# Shaping a nanobody against an S1 motif protein

The target is an S1 motif domain-containing protein from Actinomycetes.

Target sequence: MSENSSWPQFVAAHAEGGVLDGVVARVLPFGAFVEVAPGIHGLLVTGAAEVPEAGTRLPVRIERIDVERRRFSLVKA

Starting nanobody, numbered sequentially along the chain: QVQLQESGGGLVQPGGSLRLSCAASGFTLDTLGLYWVRQAPEKGLEWVSTIVPIVDRKYYADSVKGRFTVSRDNAKNTLYLQMNSLKPEDAAQYYCAKNDGDALYPGKDYRGQGTQVTVSS

Folding the sequences together gives this model.
């Protein structure tokens, strides 16, 4: 059973980067919000033609974190 | 309360230019994603451009790349779309939009009521 991740714990655990297992949680016209830990979502931009379907699993890497605003961007790994 | 209001549409000849504005209230433009979409009659929404402030990157659909430029003015809390070399196929209702989510809350999309761009032959 995975640990319940809060935002501060998530940031601390992934500050150095690395590959995360992501699941597409919400589709946008240009990308997706991808869940990378329970209840934690980041933005993946793909462009309209490459938007993955909800539920798709894919490896991702954190590109940038804004700790104060609780936001982060992703790229495909 | 998040509100977005587009302006700057109008009638232009092919090859002409327009600058659209999107006045934002209820949030700062330093958000996860801000974007433009458009809808022509009897067509679905087409993504046009996105600015992602956290990485300071701009993205464009292939159909507008090289002709359109997205930008923002944080002091005026306004998003812009500079549209050059306009073509008849660019005629549409243009909307600016954002997602109100963060890492904990995916949120929902907000968009304005749009502004009409007409390109006459």
């Amino acid at each position: 059973m995975s640990e319940n991740s809060s935002w501060p714990q998530f940031v601390a655990a992934h500050a150095e980067g690395g590959v995360l297992d992501g699941v597409v949680a919400r589709v946008l016209p240009f990308g997706a919000f991808v869940e990378v830990a329970p209840g934690i979502h980041g933005l993946l931009v793909t462009g309209a033609a490459e938007v993955p379907e909800a539920g798709t699993r894919l490896p991702v890497r954190i590109e940038r974190i804004d700790v104060e605003r609780r936001r982060f961007s992703l790229v495909k790994a | 309360q998040v509100q977005l209001q587009e302006s700057g549409g109008g009638l232009v000849q092919p090859g002409g230019s327009l600058r659209l504005s999107c006045a934002a209230s209820g949030f700062t433009l330093d958000t996860l994603g801000l974007y433009w979409v458009r809808q022509a009659p009897e067509k679905g929404l087409e993504w046009v451009s996105t600015i992602v402030p956290i990485v300071d990157r701009k993205y464009y659909a292939d159909s507008v790349k090289g002709r359109f430029t997205v930008s923002r003015d944080n002091a005026k809390n306004t998003l812009y779309l500079q549209m050059n070399s306009l073509k008849p196929e660019d005629a549409a209702q243009y909307y600016c939009a954002k997602n109100d989510g963060d890492a904990l809350y995916p949120g929902k999309d907000y968009r304005g009521q749009g502004t009409q761009v007409t390109v006459s032959s």

Every structure and binding outcome here is computed rather than measured, so each is a prediction.

## The CDR loops around target R70 and F33

Do D102→S and D109→G reduce the nanobody's predicted affinity? Yes, sharply. Binder D102 forms a salt bridge with target R70, while D109 only grazes target R26 and L28. The mutant cannot be placed reliably on the target, so its contacts cannot tell us which substitution does the damage. The starting design remains the template, the best design so far and the parent of the next mutant.

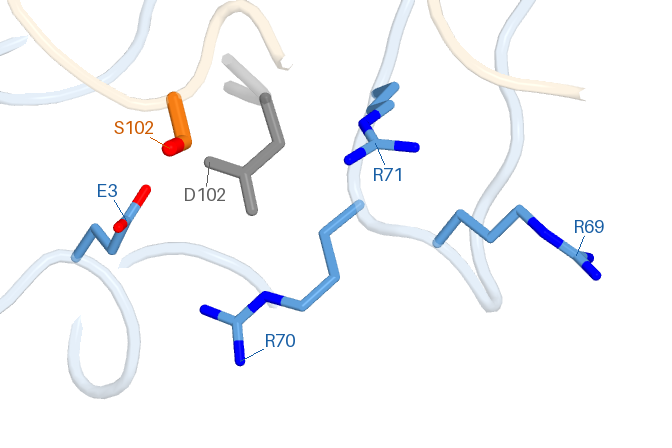
D102→S near target E3, R69, R70 and R71, with the old side chain gray, the new one orange and target residues blue. These views use one predicted model apiece and draw its polar contacts as dashes; the description keeps to bonds found in a majority of the models.

Do L32→F and Y105→W bring about stronger binding? No, predicted binding matches the template, which stays. Binder L32 rests against target F33, L43 and R71, and phenylalanine keeps all of these while also reaching F72. Tryptophan at 105 loses the tyrosine's faint touch on target R70. The extra aromatic surface brings no net benefit.

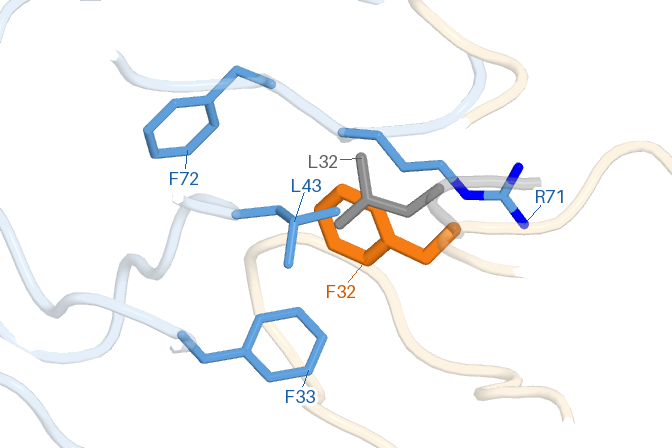
L32→F among target F33, L43, R71 and F72.

Might the mutant with V55→I and N99→P bind more poorly? No, similar binding is expected. Isoleucine extends the valine's contact with target E63 to R64, and proline adds target L28 to the asparagine's contact with F33. Further along CDR3, however, A103 loses target W7 and a backbone hydrogen bond to H41. The gains and losses may cancel, and neither substitution is kept.

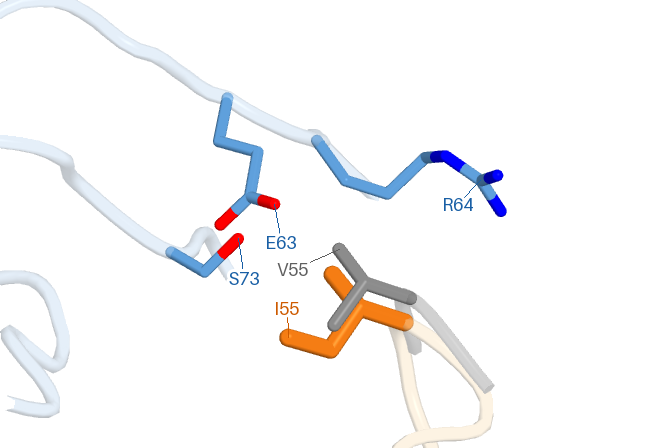
V55→I beside target E63, R64 and S73.

## CDR2 and the target strand from E63 to D66

If built, would a mutant with I54→L and Y59→W beat the template? Probably not; they are predicted to be even. Binder I54 lies along target R64, I65 and D66, whereas leucine meets R64 and F72. Tryptophan at 59 covers target V45 as the tyrosine does. Both substitutions preserve the side chain's general character, which may explain the tie.

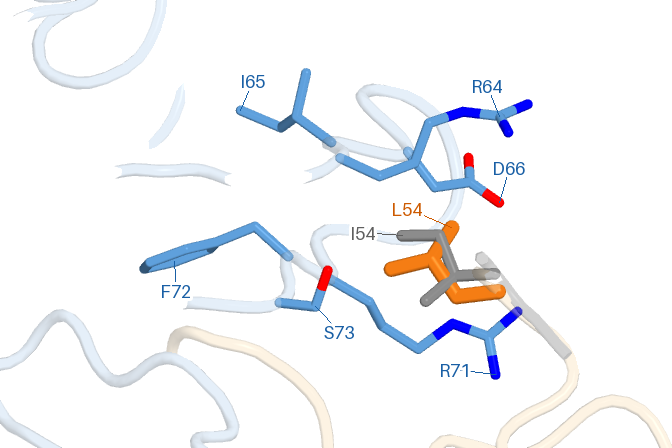
I54→L with target R64, I65, D66, R71, F72 and S73.

Which word fits predicted binding with I54→N and N99→Y, stronger or weaker? Weaker. Tyrosine at 99 spreads beyond target F33 onto L28, F30 and L43, but asparagine at 54 gives up the isoleucine's hold on the strand and only skims target D66 and R71. Binder L32 also loses target L43 and R71. Either a polar residue at 54 or crowding at 99 could be responsible.

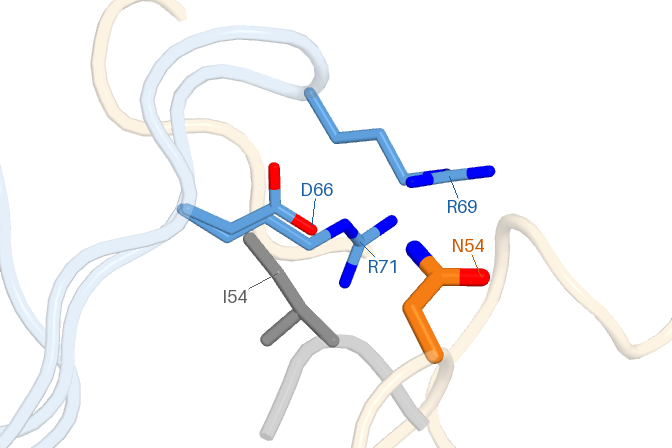
I54→N near target D66, R69 and R71, with the old binder laid onto the new pose.

Do R57→L and A103→V make a better, worse or equivalent binder? A worse one, by prediction. Leucine touches target E63 and R64 but cannot replace the arginine's salt bridge to E63, and binder I54 and V55 lose contacts along that strand. Valine keeps the alanine's backbone hydrogen bonds to target H41 and R70, so the lost charge at 57 is the likelier cause.

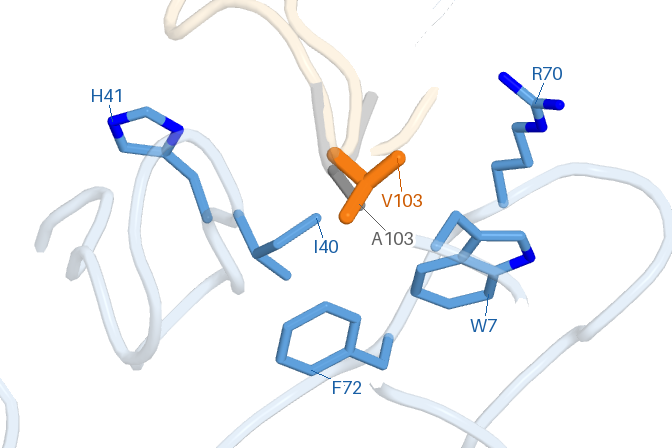
A103→V among target W7, I40, H41, R70 and F72.

## The CDR3 backbone and the CDR2 flank

Do G101→N and A103→L reduce affinity? No, the computed affinity is about unchanged. Position 101 stays at the fringe of target R71. Leucine at 103 leans on target W7 and R70 but loses the alanine's contact with F72 and its backbone hydrogen bonds. The contacts do not explain why those losses cost so little.

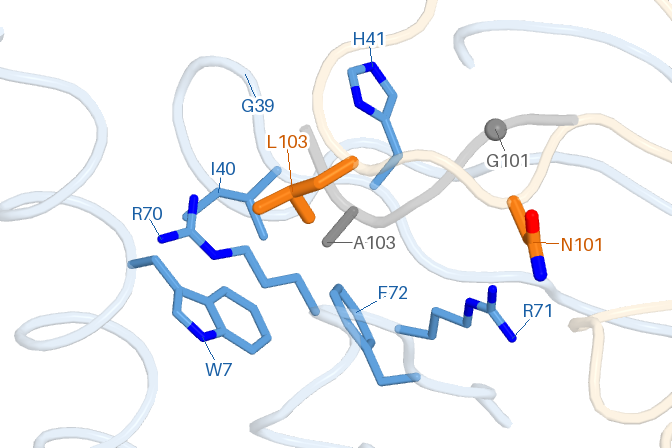
A103→L and G101→N with target W7, G39, I40, H41, R70, R71 and F72.

Do V55→I and K108→S strengthen binding? No, modelled binding is level with the template. Isoleucine again adds target R64, and serine, like the lysine, hardly reaches target R26. The pose shifts, giving binder D100 a salt bridge to target R71 while binder W47 and A103 lose target A48 and W7, respectively. A new salt bridge does not guarantee a net gain.

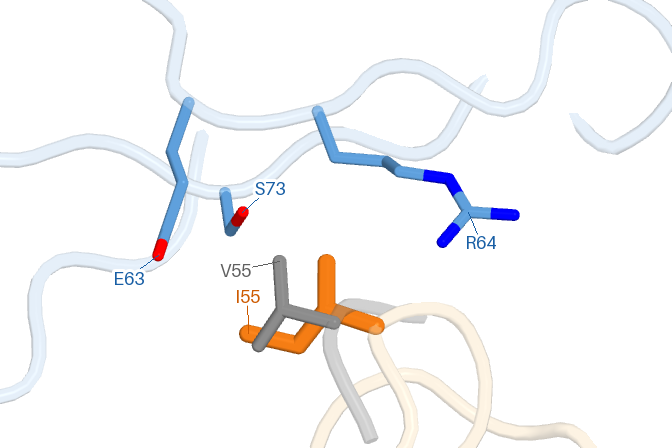
V55→I alongside target E63, R64 and S73.

Should we expect poorer binding from T50→L and Y105→T? No, it is predicted to be similar. Leucine retains the threonine's contact with target F30 and stretches to V45, a nonpolar match that brings no evident reward. Position 105 again loses its marginal touch on target R70, suggesting that it contributes little. The template is still the starting design.

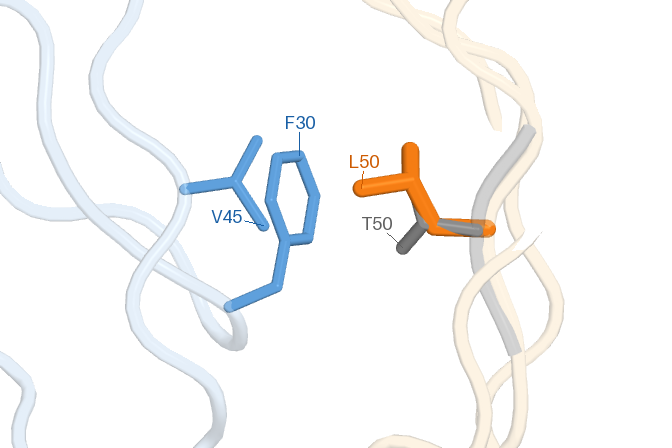
T50→L next to target F30 and V45.

Would a nanobody made with A103→V and G107→T outdo the template? Probably not; the prediction is a tie. Valine adds contact with target R71 but loses the alanine's backbone pairing with R70. Threonine gives up the hydrogen bond from the G107 backbone to target R26. Extra side-chain contact may offset the lost bonds.

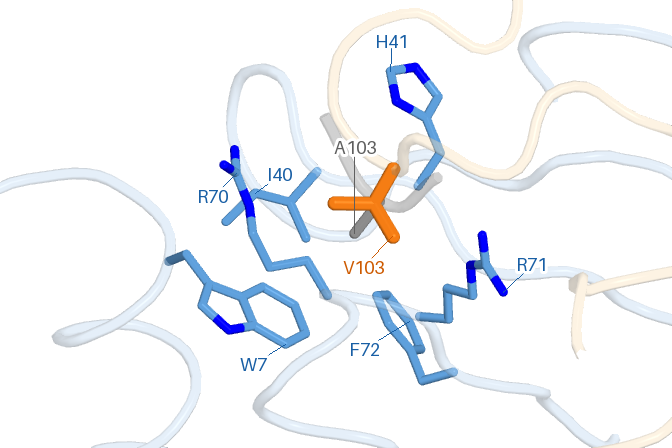
A103→V surrounded by target W7, I40, H41, R70, R71 and F72.

## CDR3 between target R70 and H41

Is binding with R57→K and D102→Y predicted to be stronger or weaker? Stronger, and this mutant becomes the template. Lysine preserves the salt bridge to target E63. Tyrosine loses the aspartate's salt bridge to target R70 but still lies against it, and an aromatic ring can suit arginine's flat, charged end. Binder P106 also trades its hydrogen bond to target R26 for close contact with R26 and F33. The tyrosine is a plausible source of the gain, but neither substitution is tested alone.

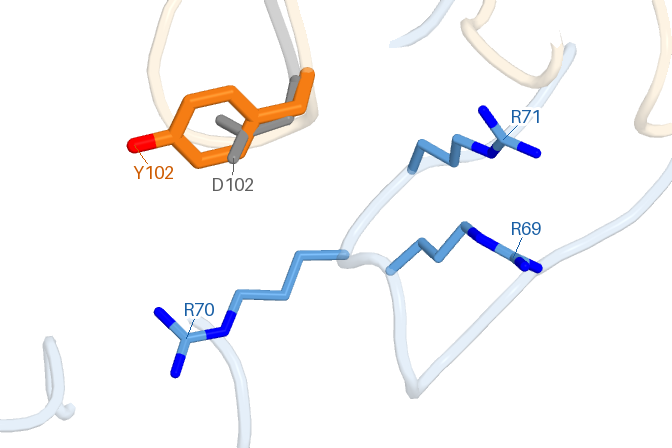
D102→Y beside target R69, R70 and R71.

How does the mutant with A103→G and K108→S rate: better, worse or equivalent? It is a worse predicted binder. Alanine nestles against target W7 and F72 while its backbone bonds to H41 and R70. Glycine loses all of this and merely brushes target G39 and H41. Position 108 stays peripheral to target R26, and K108→S is tolerated in an earlier pairing, so suspicion falls on glycine's flexibility and missing side chain.

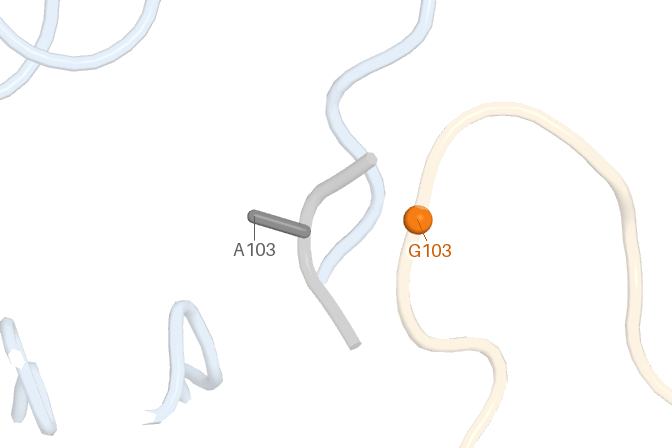
A103→G with the old binder laid onto the new pose and no target residue near enough to draw.

## CDR1 and CDR3 around target F30 and F33

Do Y35→A and P106→S lower the computed affinity? Yes, by a large margin. In the template, Y35 covers target P29 and F30, and P106 sits against target R26, F33 and H41. The mutant yields no trustworthy arrangement of the complex. Removing both rings probably strips away nonpolar contact and loosens CDR3, though their separate costs are unknown.

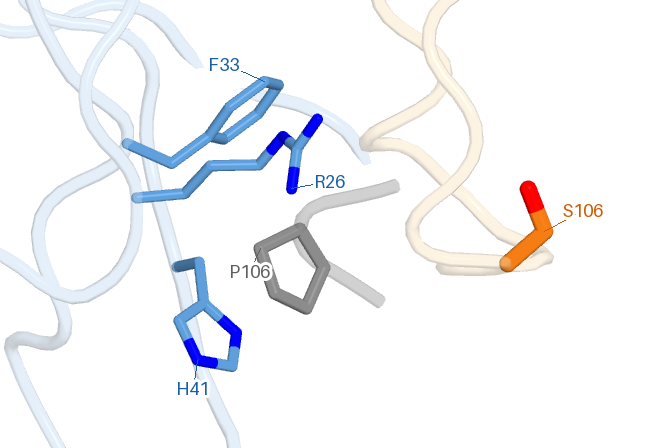
P106→S near target R26, F33 and H41, with the mutant laid onto the earlier design's pose.

Do L32→P and Y102→M lead to tighter binding? No, it is predicted to match the template, which is retained. Proline holds on to target F33 and R71 but loses the leucine's contact with L43. Methionine replaces the tyrosine's steady contact with target R70 with glancing ones in the same area. The contacts thin out without an evident penalty, so a ring at 102 may not be essential.

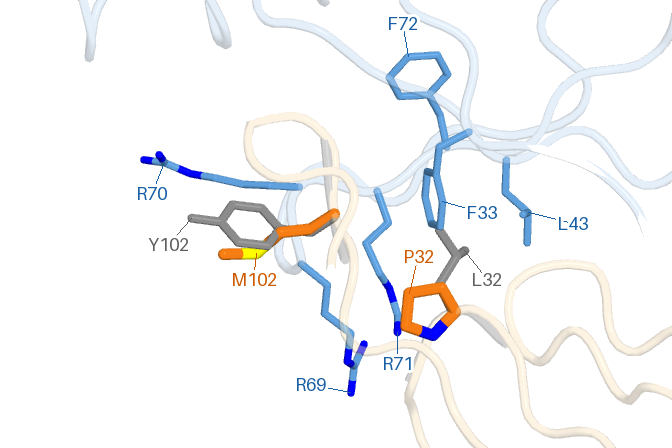
L32→P and Y102→M with target F33, L43, R69, R70, R71 and F72.

Assuming it were built, would the mutant with G33→Y and L104→T beat the template? Most likely yes, according to the prediction, and both substitutions carry forward. Binder G33 has no lasting target contact, whereas tyrosine reaches L28, F30, F33 and L43, a hydrophobic target patch well suited to a ring. Threonine at 104 loosens the leucine's contact with target N4, and the backbones of binder D100 and G101 gain hydrogen bonds to target R71. Covering the patch is a likely explanation, although the threonine may contribute.

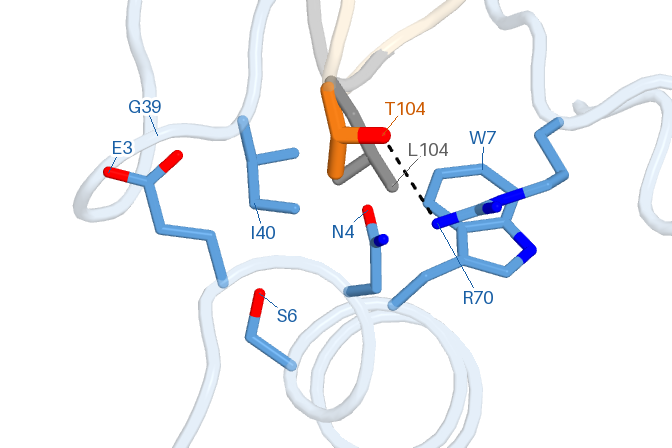
L104→T near target E3, N4, S6, W7, G39, I40 and R70.

Stronger or weaker: what is predicted for L32→Y with I54→H? Far weaker. Tyrosine loses the leucine's seat on target F33, L43 and R71, keeping only a trace of contact with R71. Histidine meets target D66 instead of R71, F72 and S73, where the isoleucine now sits. Binder D30 also loses its salt bridge to target R69. These more polar rings may fit poorly where nonpolar side chains are tolerated.

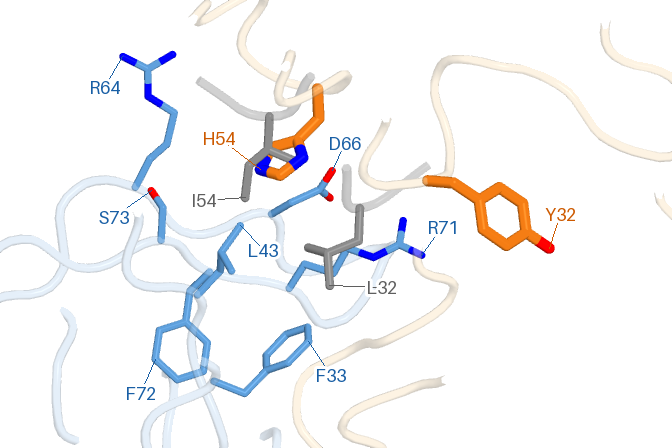
I54→H and L32→Y with target F33, L43, R64, D66, R71, F72 and S73.

## The rim near target R26 and G39

Are L34→S and K108→H better, worse or equivalent for binding? Better, as modelled, and this mutant is the new template. Neither residue at 34 makes lasting target contact, and histidine at 108 only grazes target R26, as the lysine does. Elsewhere, binder V37 gains target P29 and binder I54 regains target R64 and I65, while binder L32 loses target L43. Direct contacts do not explain the gain, which may come from a subtle resettling of the loops.

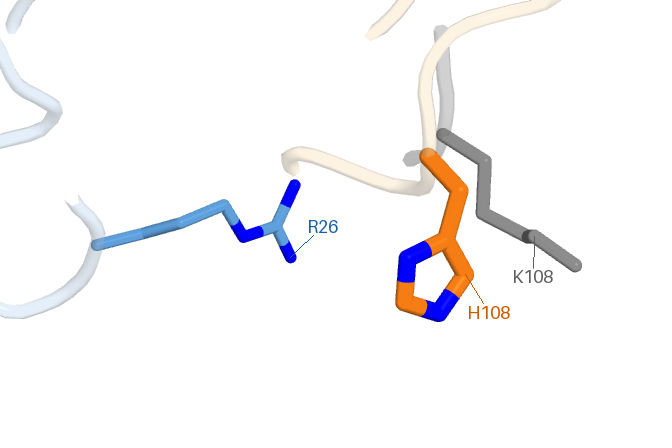
K108→H beside target R26.

Might N99→L with T104→L be expected to bind more poorly? Yes, much poorer binding is expected. Leucine at 99 presses on target L28 and F33, where the asparagine only skims R26 and F33, and position 104 stays marginal near target G39 and I40. Binder D109 gains a salt bridge to target R26, but binder D30 loses its hydrogen bond to target R71, and binder L32 loses target F33 and R71. With binder Y33 already on the hydrophobic patch, L99 may be displacing CDR1.

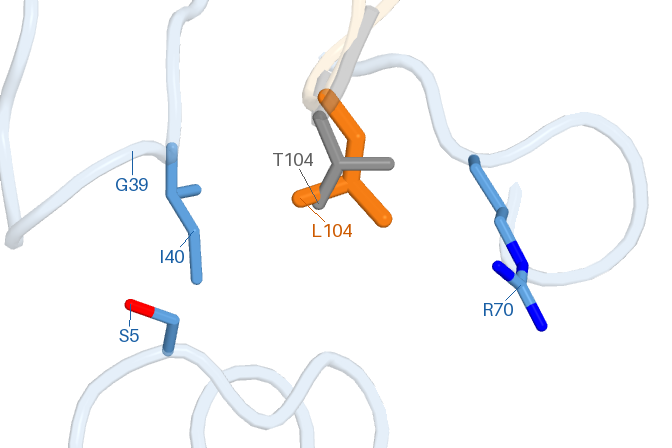
T104→L near target S5, G39, I40 and R70.

## What this target wants from a binder

The best design carries G33→Y, L34→S, R57→K, D102→Y, L104→T and K108→H, and is predicted to bind far better than the starting nanobody.

Its sequence: QVQLQESGGGLVQPGGSLRLSCAASGFTLDTLYSYWVRQAPEKGLEWVSTIVPIVDKKYYADSVKGRFTVSRDNAKNTLYLQMNSLKPEDAAQYYCAKNDGYATYPGHDYRGQGTQVTVSS

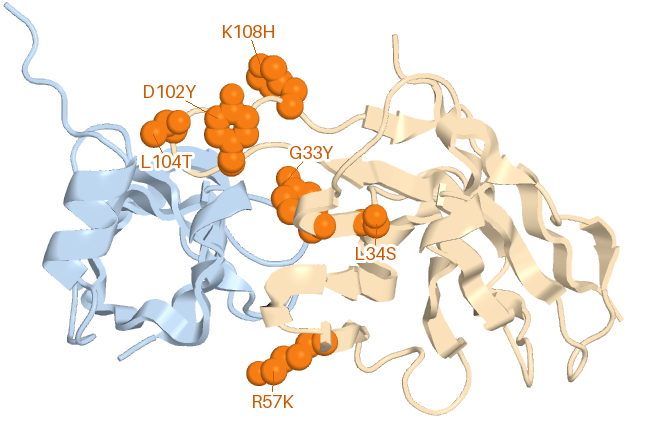
The final complex, with the target pale blue, the binder pale orange and side chains that differ from the start as orange spheres.

The predictions favor aromatic and nonpolar cover for target L28, P29, F30, F33 and L43, supplied chiefly by binder L32, Y33, Y35, W47 and P106. Along the target strand from E63 to D66, they favor an aliphatic residue at binder position 54 and a positive charge at 57.

Around target R69, R70 and R71, the preferred design uses a salt bridge from D30, contact from Y102 and backbone hydrogen bonds from CDR1 and CDR3. Position 102 need not be acidic. Alanine at 103 fits against target W7 and F72, and valine or leucine can be tolerated there.

The predictions disfavor glycine at 103, an uncharged 57, polar residues at 54, tyrosine at 32, and tyrosine or leucine at 99. They also disfavor shrinking Y35 and P106 together, or D102 and D109 together. All these substitutions come in pairs, so each single-position preference is an inference.